# Designing a nanobody against Methanobrevibacter Cas1

The target is CRISPR-associated endonuclease Cas1 from Methanobrevibacter, possibly a single domain of it.

Target sequence: MKIVIDGYNKSIHKKDNQIVIHEKDKIIDSIKASSVNDITITGKGYITFDALNLIAENNIKFMAINPKEC

Starting nanobody, numbered sequentially: QVQLQESGGGLVQAGGSLRLSCAASGRTSSLKAMGWFRQAPGKEREFVAAINLNPYITYDADSVKGRFAISRDNAKNTVYLQMNSLKPEDTAVYYCAASENPLSSLVGGRPDYWGQGTQVTVSS

Predicted starting complex, target first:
Amino acid sequence: MKIVIDGYNKSIHKKDNQIVIHEKDKIIDSIKASSVNDITITGKGYITFDALNLIAENNIKFMAINPKEC
Amino acid sequence: QVQLQESGGGLVQAGGSLRLSCAASGRTSSLKAMGWFRQAPGKEREFVAAINLNPYITYDADSVKGRFAISRDNAKNTVYLQMNSLKPEDTAVYYCAASENPLSSLVGGRPDYWGQGTQVTVSS
């Protein structure tokens, strides 16, 4: 599965084996990392080191695209 | 109750494009996510794409990555599936789905509402 995240104030976190997407301080969604193959970020925000490690452990393709450079 | 009505299906040659529409009506204010599933003859129903109605996040199946794009018009409670570079293996009944729960519940195959389906046939 591919996840595309757009907009502002987004962040990617880890809980157990799940990728957790936040907007500001609210959890928007949570999904098993093993079901994800690609994550593309076109918006603004941050990702935790724990989430980056989970992405690497599951061989998830991670791409951040800056809208101003397109 | 929420009712989902699909439209835009039909017959198209391989390499062609179609745009599916799904309009939600009824008590739609509780919907958080909408999306598309498909079922080919003799196969299980599979996830295609889904979108959060607020905020903007999309999930796409790997089998349609780069070829299909989901979008929405919240003013009309309508989602669209733009299908490009169609292949014969995309031939299926396409079902609209909606959920009062986050995108992950819809992707997990537990939508709260289903449409009746629209046939898409891709000839070689």
């Amino acid at each position: 599965m591919k996840i595309v995240i757009d907009g502002y104030n987004k962040s990617i976190h880890k809980k157990d084996n799940q990728i957790v997407i936040h907007e500001k301080d609210k959890i928007i969604d949570s999904i098993k990392a093993s079901s994800v193959n690609d994550i593309t970020i076109t918006g603004k925000g941050y990702i935790t080191f724990d989430a980056l490690n989970l992405i690497a452990e599951n061989n998830i393709k991670f791409m951040a695209i800056n809208p101003k450079e397109c | 109750q929420v009712q989902l009505q699909e439209s835009g299906g039909g017959l198209v040659q391989a390499g062609g494009s179609l745009r599916l529409s799904c309009a939600a009506s009824g008590r739609t204010s509780s919907l958080k996510a909408m999306g598309w599933f498909r079922q080919a003859p003799g196969k299980e129903r599979e996830f295609v794409a889904a979108i959060n109605l607020n905020p903007y996040i999309t999930y796409d199946a790997d089998s349609v990555k780069g070829r299909f794009a989901i979008s929405r018009d919240n003013a009309k409670n309508t989602v669209y599936l733009q299908m490009n570079s169609l292949k014969p293996e995309d031939t299926a009944v396409y079902y609209c789905a909606a959920s009062e729960n986050p995108l992950s519940s819809l992707v997990g195959g537990r939508p709260d509402y289903w449409g009746q389906g629209t046939q898409v046939t891709v000839s070689s």

Every structure and outcome described here is a computed prediction, and none rests on binding measurements.

## The CDR2 loop and its surroundings

What does p.Tyr56His/p.Tyr59Phe/p.Leu103Lys do to the starting design, the initial reference? In the binder's CDR2, Tyr56 makes a backbone hydrogen bond with target Asp6, while Tyr59 rests against target Met1, Ile3 and Ile31 and hydrogen-bonds to Asp29. In CDR3, Leu103 grazes that same aspartate.

The modelled interface deteriorates sharply. The variant cannot be placed reliably on the target, and no single substitution can be blamed.

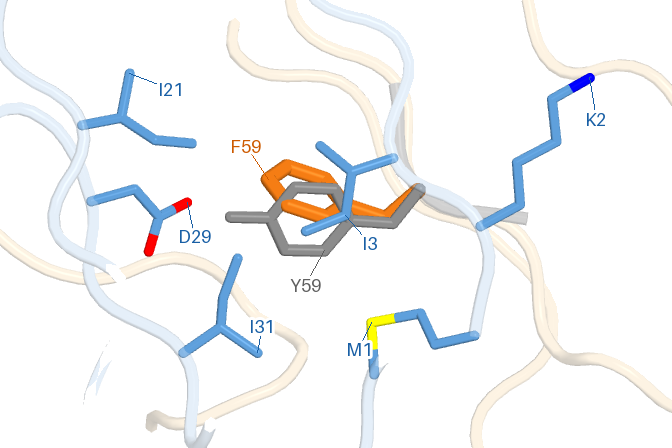
The p.Tyr59Phe substitution near target Met1, Ile3, Asp29 and Ile31, with the old side chain gray, the new one orange and target residues blue. Each close-up shows one of several predicted models, with close polar atoms joined by dashes; some don't hold up in repeat predictions, and the text doesn't count them.

How does p.Pro55Asn fare in CDR2, where the proline lies against target Lys10, Glu23 and Ile28?

The predicted effect is positive, and this variant becomes the reference. Asn55 stays against Ile28 and hydrogen-bonds to Glu23, which proline cannot do. Binder Tyr56 also settles against target Asp6 and Gly7, and binder Ile57 reaches target Lys10. The new bond and a better-seated loop probably both contribute.

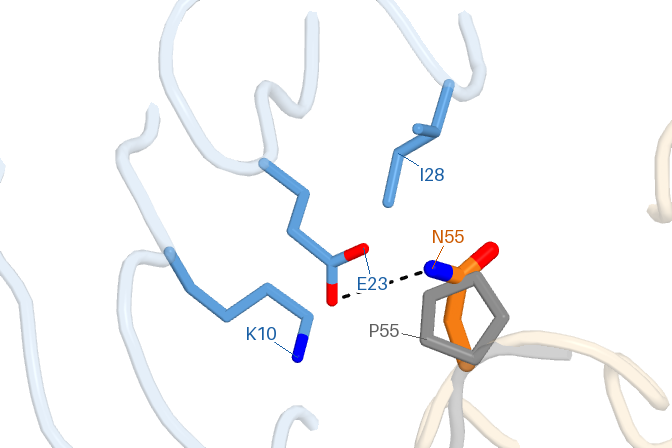
The p.Pro55Asn substitution beside target Lys10, Glu23 and Ile28.

Binder Ile57 touches target Lys10, Ile21 and Ile28. Does moving its branch point with p.Ile57Leu matter?

The modelled interaction is essentially unchanged, and the reference keeps isoleucine. Leu57 retains only the Ile21 contact, suggesting that covering this hydrophobic residue matters more than the exact shape of the side chain.

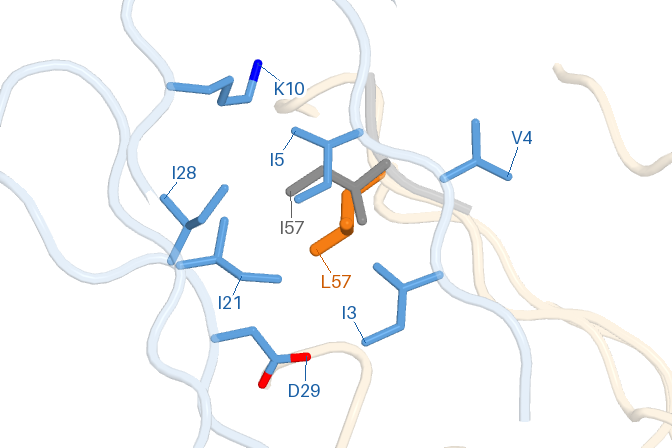
The p.Ile57Leu substitution among target residues including Lys10, Ile21 and Ile28.

What follows from p.Tyr56Leu, which removes a ring lying against target Asp6 and Gly7 from a residue whose backbone bonds to Asp6?

The predicted effect is neutral, so tyrosine stays. Leu56 loses Gly7 but keeps both the side-chain contact and the backbone bond with Asp6. The ring seems dispensable, perhaps because the main chain does much of the work.

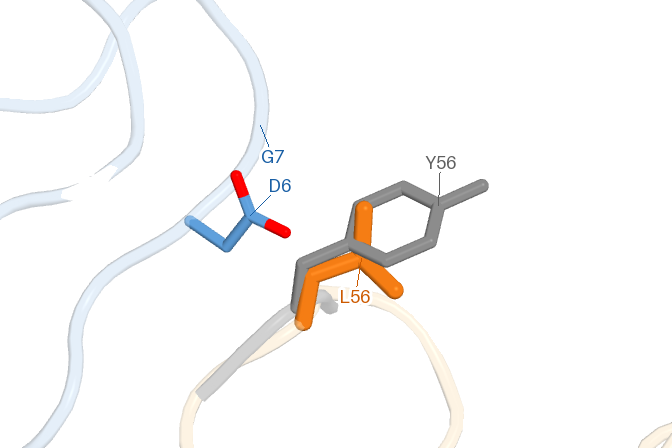
The p.Tyr56Leu substitution next to target Asp6 and Gly7.

## The Met1–Ile3 patch and the Glu23 site on the target

In the reference, binder Tyr59 covers target Met1 and Ile3 and hydrogen-bonds to Asp29. What happens with the smaller side chain of p.Tyr59Val?

The variant is expected to be a weaker binder. Val59 still reaches Met1 and Ile3 but cannot bond to Asp29. Binder Leu103 gains a backbone hydrogen bond to that aspartate, while binder Tyr56 leaves target Gly7. Valine probably fills the hydrophobic patch less fully than a ring.

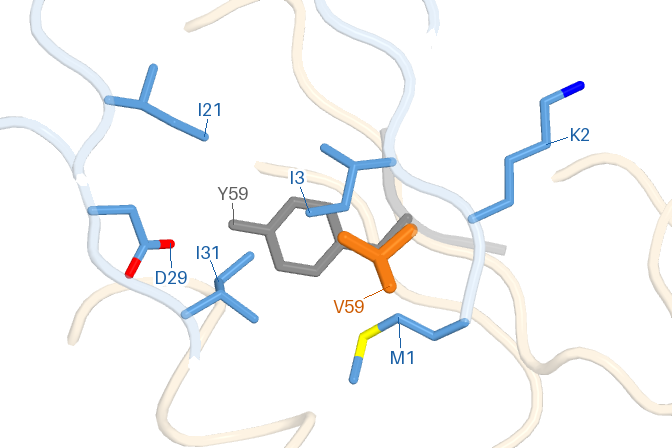
The p.Tyr59Val substitution near target Met1, Ile3, Asp29 and Ile31.

What about p.Tyr59Arg, which puts a positive charge where the tyrosine meets target Met1, Ile3 and Asp29?

The modelled interaction gets much weaker, and no dependable binding arrangement emerges. Arginine could in principle pair with Asp29, but the cost of holding a charge against nonpolar side chains likely dominates.

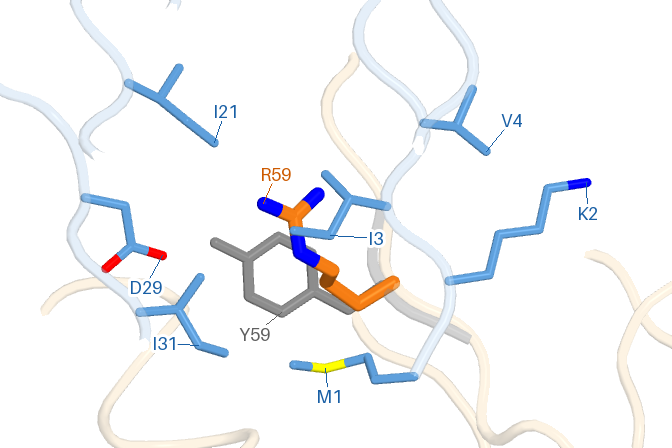
The p.Tyr59Arg variant laid onto the reference pose, with target Met1, Ile3, Asp29 and Ile31.

Binder Asn55 hydrogen-bonds to target Glu23 and leans on Ile28. How does p.Asn55Arg compare?

The predicted effect is negative. Arg55 touches both residues and forms a salt bridge with Glu23, but it also approaches the positive charge of target Lys26. That repulsion, along with the difficulty of accommodating a long side chain, may outweigh the ion pair.

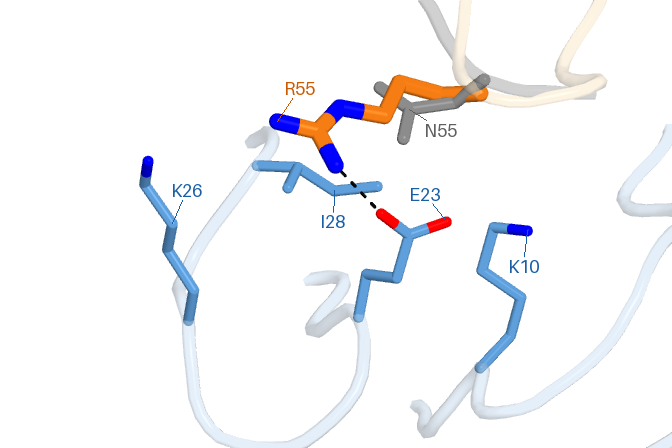
The p.Asn55Arg substitution with target Lys10, Glu23, Lys26 and Ile28.

Thr58 in CDR2 meets the target through a backbone hydrogen bond with Val4. What does p.Thr58Asp change?

The modelled interface deteriorates greatly. The backbone bond survives, and Asp58 now touches Val4. Binder Asn55 gains a backbone bond to target Lys10, while binder Tyr56 loses target Gly7. These contacts hardly explain so large a loss. Possibly the charge sits poorly beside valine, or aspartate suits strand pairing less well than β-branched threonine.

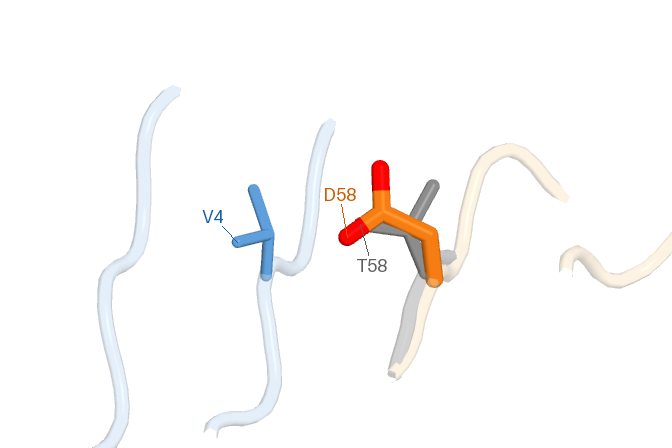
The p.Thr58Asp substitution beside target Val4.

How does p.Asn55Leu behave, with a nonpolar side chain of similar size replacing the amide that contacts target Glu23 and Ile28?

This variant is expected to be a far weaker binder. Leu55 keeps Ile28 but offers Glu23 no hydrogen bond, and binder Tyr56 slips off target Gly7. The glutamate likely needs a polar partner when a side chain extends toward it.

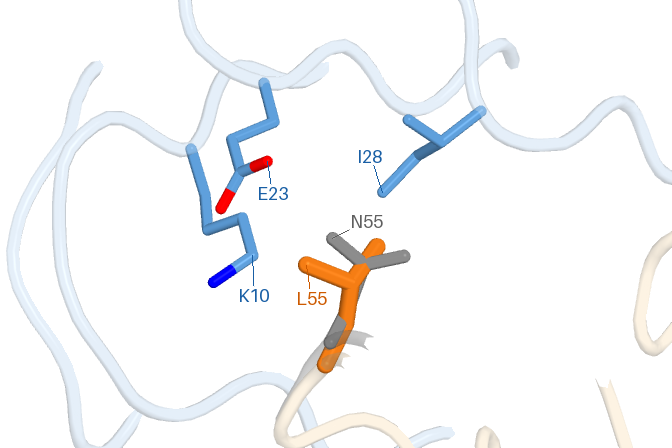
The p.Asn55Leu substitution near target Lys10, Glu23 and Ile28.

What results from p.Tyr59Asp, which places a short acid where the ring covers target Met1 and Ile3 and the hydroxyl bonds to Asp29?

The predicted effect is strongly negative, leaving the binder's position uncertain. Aspartate would give up hydrophobic coverage and probably repel target Asp29 as well.

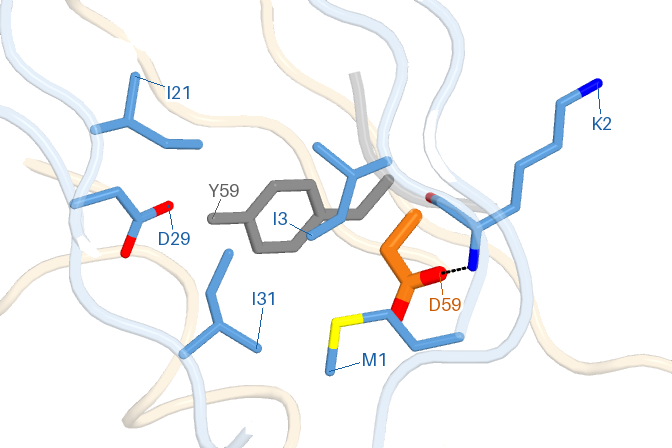
The p.Tyr59Asp substitution with target Met1, Ile3, Asp29 and Ile31.

Does the longer acid in p.Tyr59Glu behave differently as a replacement for the tyrosine's contacts with target Met1, Ile3 and Asp29?

Again the modelled interaction gets much weaker, without a trustworthy pose. An extra methylene brings no rescue. Together with the arginine and aspartate variants, this suggests that the site rejects charge of either sign.

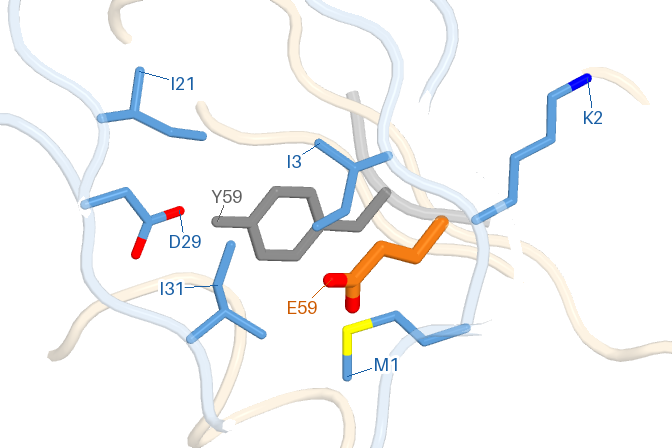
The p.Tyr59Glu substitution with target Met1, Ile3, Asp29 and Ile31.

## CDR2 and CDR3 around target Ile28 and Asp29

What is the effect of p.Tyr59Leu/p.Pro102Ile/p.Leu103Ile? Binder Tyr59 contacts target Met1, Ile3 and Asp29. In CDR3, Pro102 only brushes target Ile28 and Asp29, and Leu103 skims Asp29.

The modelled interface deteriorates severely, and the complex has no well-defined arrangement. Losing the ring at 59 is a plausible cause, given the valine variant, but the accompanying CDR3 substitutions prevent a firm assignment.

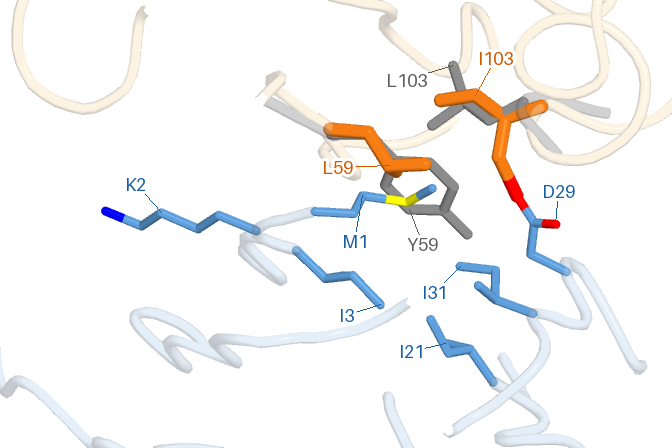
The p.Tyr59Leu and p.Leu103Ile substitutions near target Met1, Ile3, Asp29 and Ile31.

How does p.Asn55Lys fare in place of the amide that bonds to target Glu23 and rests on Ile28?

The variant is expected to be a weaker binder. Lys55 finds no lasting target contact, and binder Asp62, in the framework, no longer lies snugly against target Met1 and Asn37. As with arginine, a long positive side chain seems to fit less well than a compact amide, despite the nearby glutamate.

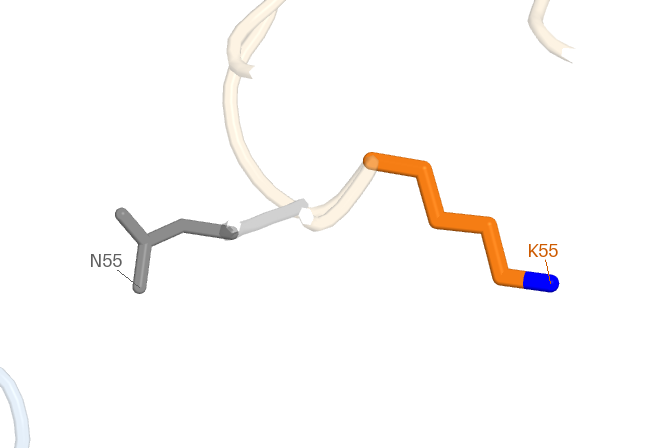
The p.Asn55Lys substitution, with the old binder laid onto the new pose and no target residue close enough to be drawn.

What happens with the aromatic set p.Thr58Tyr/p.Tyr59Phe/p.Pro102Tyr? Binder Thr58 pairs with the backbone of target Val4, Tyr59 contacts target Met1, Ile3 and Asp29, and Pro102 lightly meets target Ile28 and Asp29.

The modelled interaction gets weaker. Tyr58 keeps the backbone bond and leans on Val4, Phe59 covers Met1, Ile3 and Ile31 without bonding to Asp29, and Tyr102 lies against Ile28 and Asp29. Binder Ile57 trades target Lys10 for Ile5, and binder Leu103 gains a backbone bond to Asp29. These contacts do not explain the decline or single out a substitution, but they show that touching more of the target need not help.

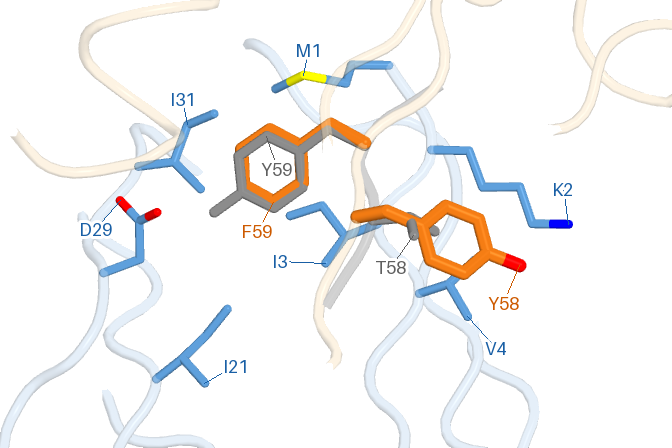
The p.Tyr59Phe and p.Thr58Tyr substitutions near target Met1, Ile3, Val4, Asp29 and Ile31.

Binder Pro102 sits at the fringe of target Ile28 and Asp29. What does p.Pro102Val do alone?

The predicted effect is negligible, and proline is retained. Val102 rests against Asp29, while binder Asp62 loses some contact with target Met1. This peripheral position seems to accept either small nonpolar residue.

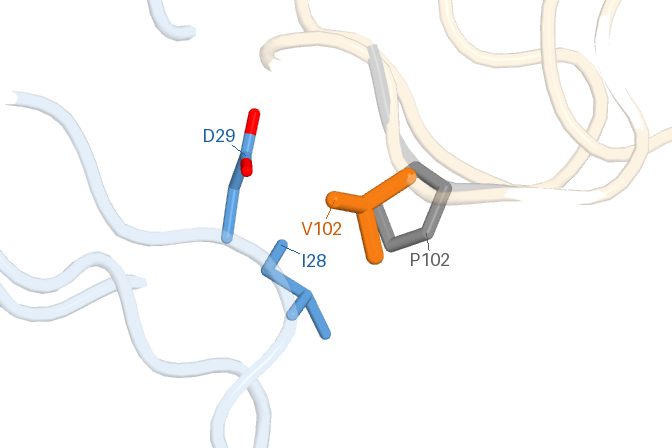
The p.Pro102Val substitution beside target Ile28 and Asp29.

How does p.Asn52His/p.Tyr56Arg/p.Tyr59Phe, entirely within CDR2, compare with the reference? Asn52 has no stable target contact. Tyr56 bonds to the backbone of target Asp6 and touches Asp6 and Gly7, while Tyr59 contacts target Met1, Ile3 and Asp29.

The modelled interface improves, and all three substitutions enter the reference. His52 lies against Ile28 and Asp29 and hydrogen-bonds to Asp29. Arg56 keeps the backbone bond and adds a salt bridge with Asp6. Phe59 covers Met1, Ile3 and Ile31. Binder Asn55 and Leu103 gain backbone bonds to target Lys10 and Asp29, respectively, although binder Asp62 loosens against Met1.

Histidine may take over the bond to Asp29 that is lost with the tyrosine hydroxyl. Still, no substitution is isolated, and Phe59 also appears in earlier unfavorable combinations, so the credit belongs to the set.

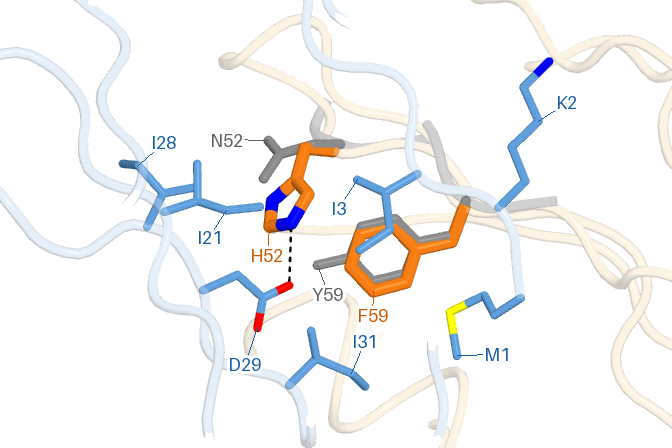
The p.Tyr59Phe and p.Asn52His substitutions near target Met1, Ile3, Ile28, Asp29 and Ile31.

Binder Leu103 now makes a backbone hydrogen bond to target Asp29. What does p.Leu103Ile do in this setting?

The variant is expected to be a stronger binder and becomes the reference. Ile103 keeps the same bond, while binder Pro102 settles against target Ile28 and binder Asp62 regains its fit against target Met1. The effect is probably indirect, with the β-branched side chain steadying CDR3. Its earlier appearance in an unfavorable combination shows how grouped substitutions can conceal a useful one.

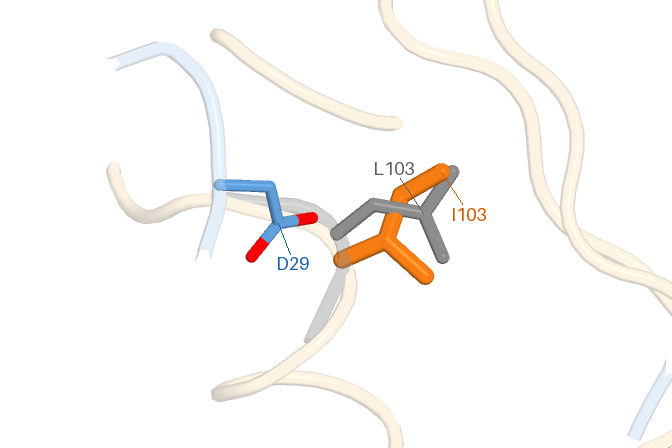
The p.Leu103Ile substitution next to target Asp29.

## What the target asks of a binder

The best design carries p.Asn52His/p.Pro55Asn/p.Tyr56Arg/p.Tyr59Phe/p.Leu103Ile. It has a confidently modelled interface and is expected to be a much stronger binder than the starting nanobody.

Final sequence: QVQLQESGGGLVQAGGSLRLSCAASGRTSSLKAMGWFRQAPGKEREFVAAIHLNNRITFDADSVKGRFAISRDNAKNTVYLQMNSLKPEDTAVYYCAASENPISSLVGGRPDYWGQGTQVTVSS

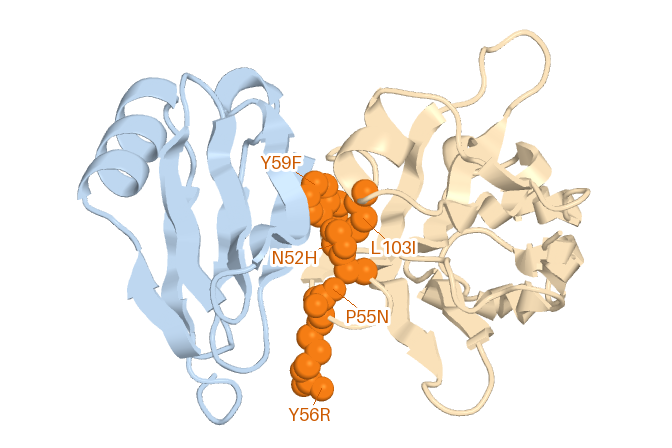
The whole final complex, with the target pale blue, the binder pale orange and side chains that differ from the start shown as orange spheres.

The predictions favor a binder that pairs along the target's first strand, with backbone bonds from binder positions 56, 58 and 60 to target Asp6, Val4 and Lys2. Hydrophobic side chains accompany this pairing: isoleucine or leucine at 57 against target Ile21, and an aromatic ring at 59 over target Met1 and Ile3. Threonine remains the preferred residue at 58.

Around this core, they favor a compact, neutral amide at 55 for target Glu23, and His52 with Arg56 and Phe59 as a set that serves target Asp29 and Asp6. In CDR3, proline or valine suits 102 and isoleucine suits 103, with Ile103 and Ser104 bonding to Asp29. Binder Asp62 bonds to target Met1 and Asn37 despite the like charge of nearby Asp38, which forms a salt bridge with binder Lys65; neither framework position is varied.

The predictions disfavor charged or small residues at 59, aspartate at 58, and leucine or long positive side chains at 55. Added contacts appear to help only when they suit the surrounding chemistry and leave the loops well seated.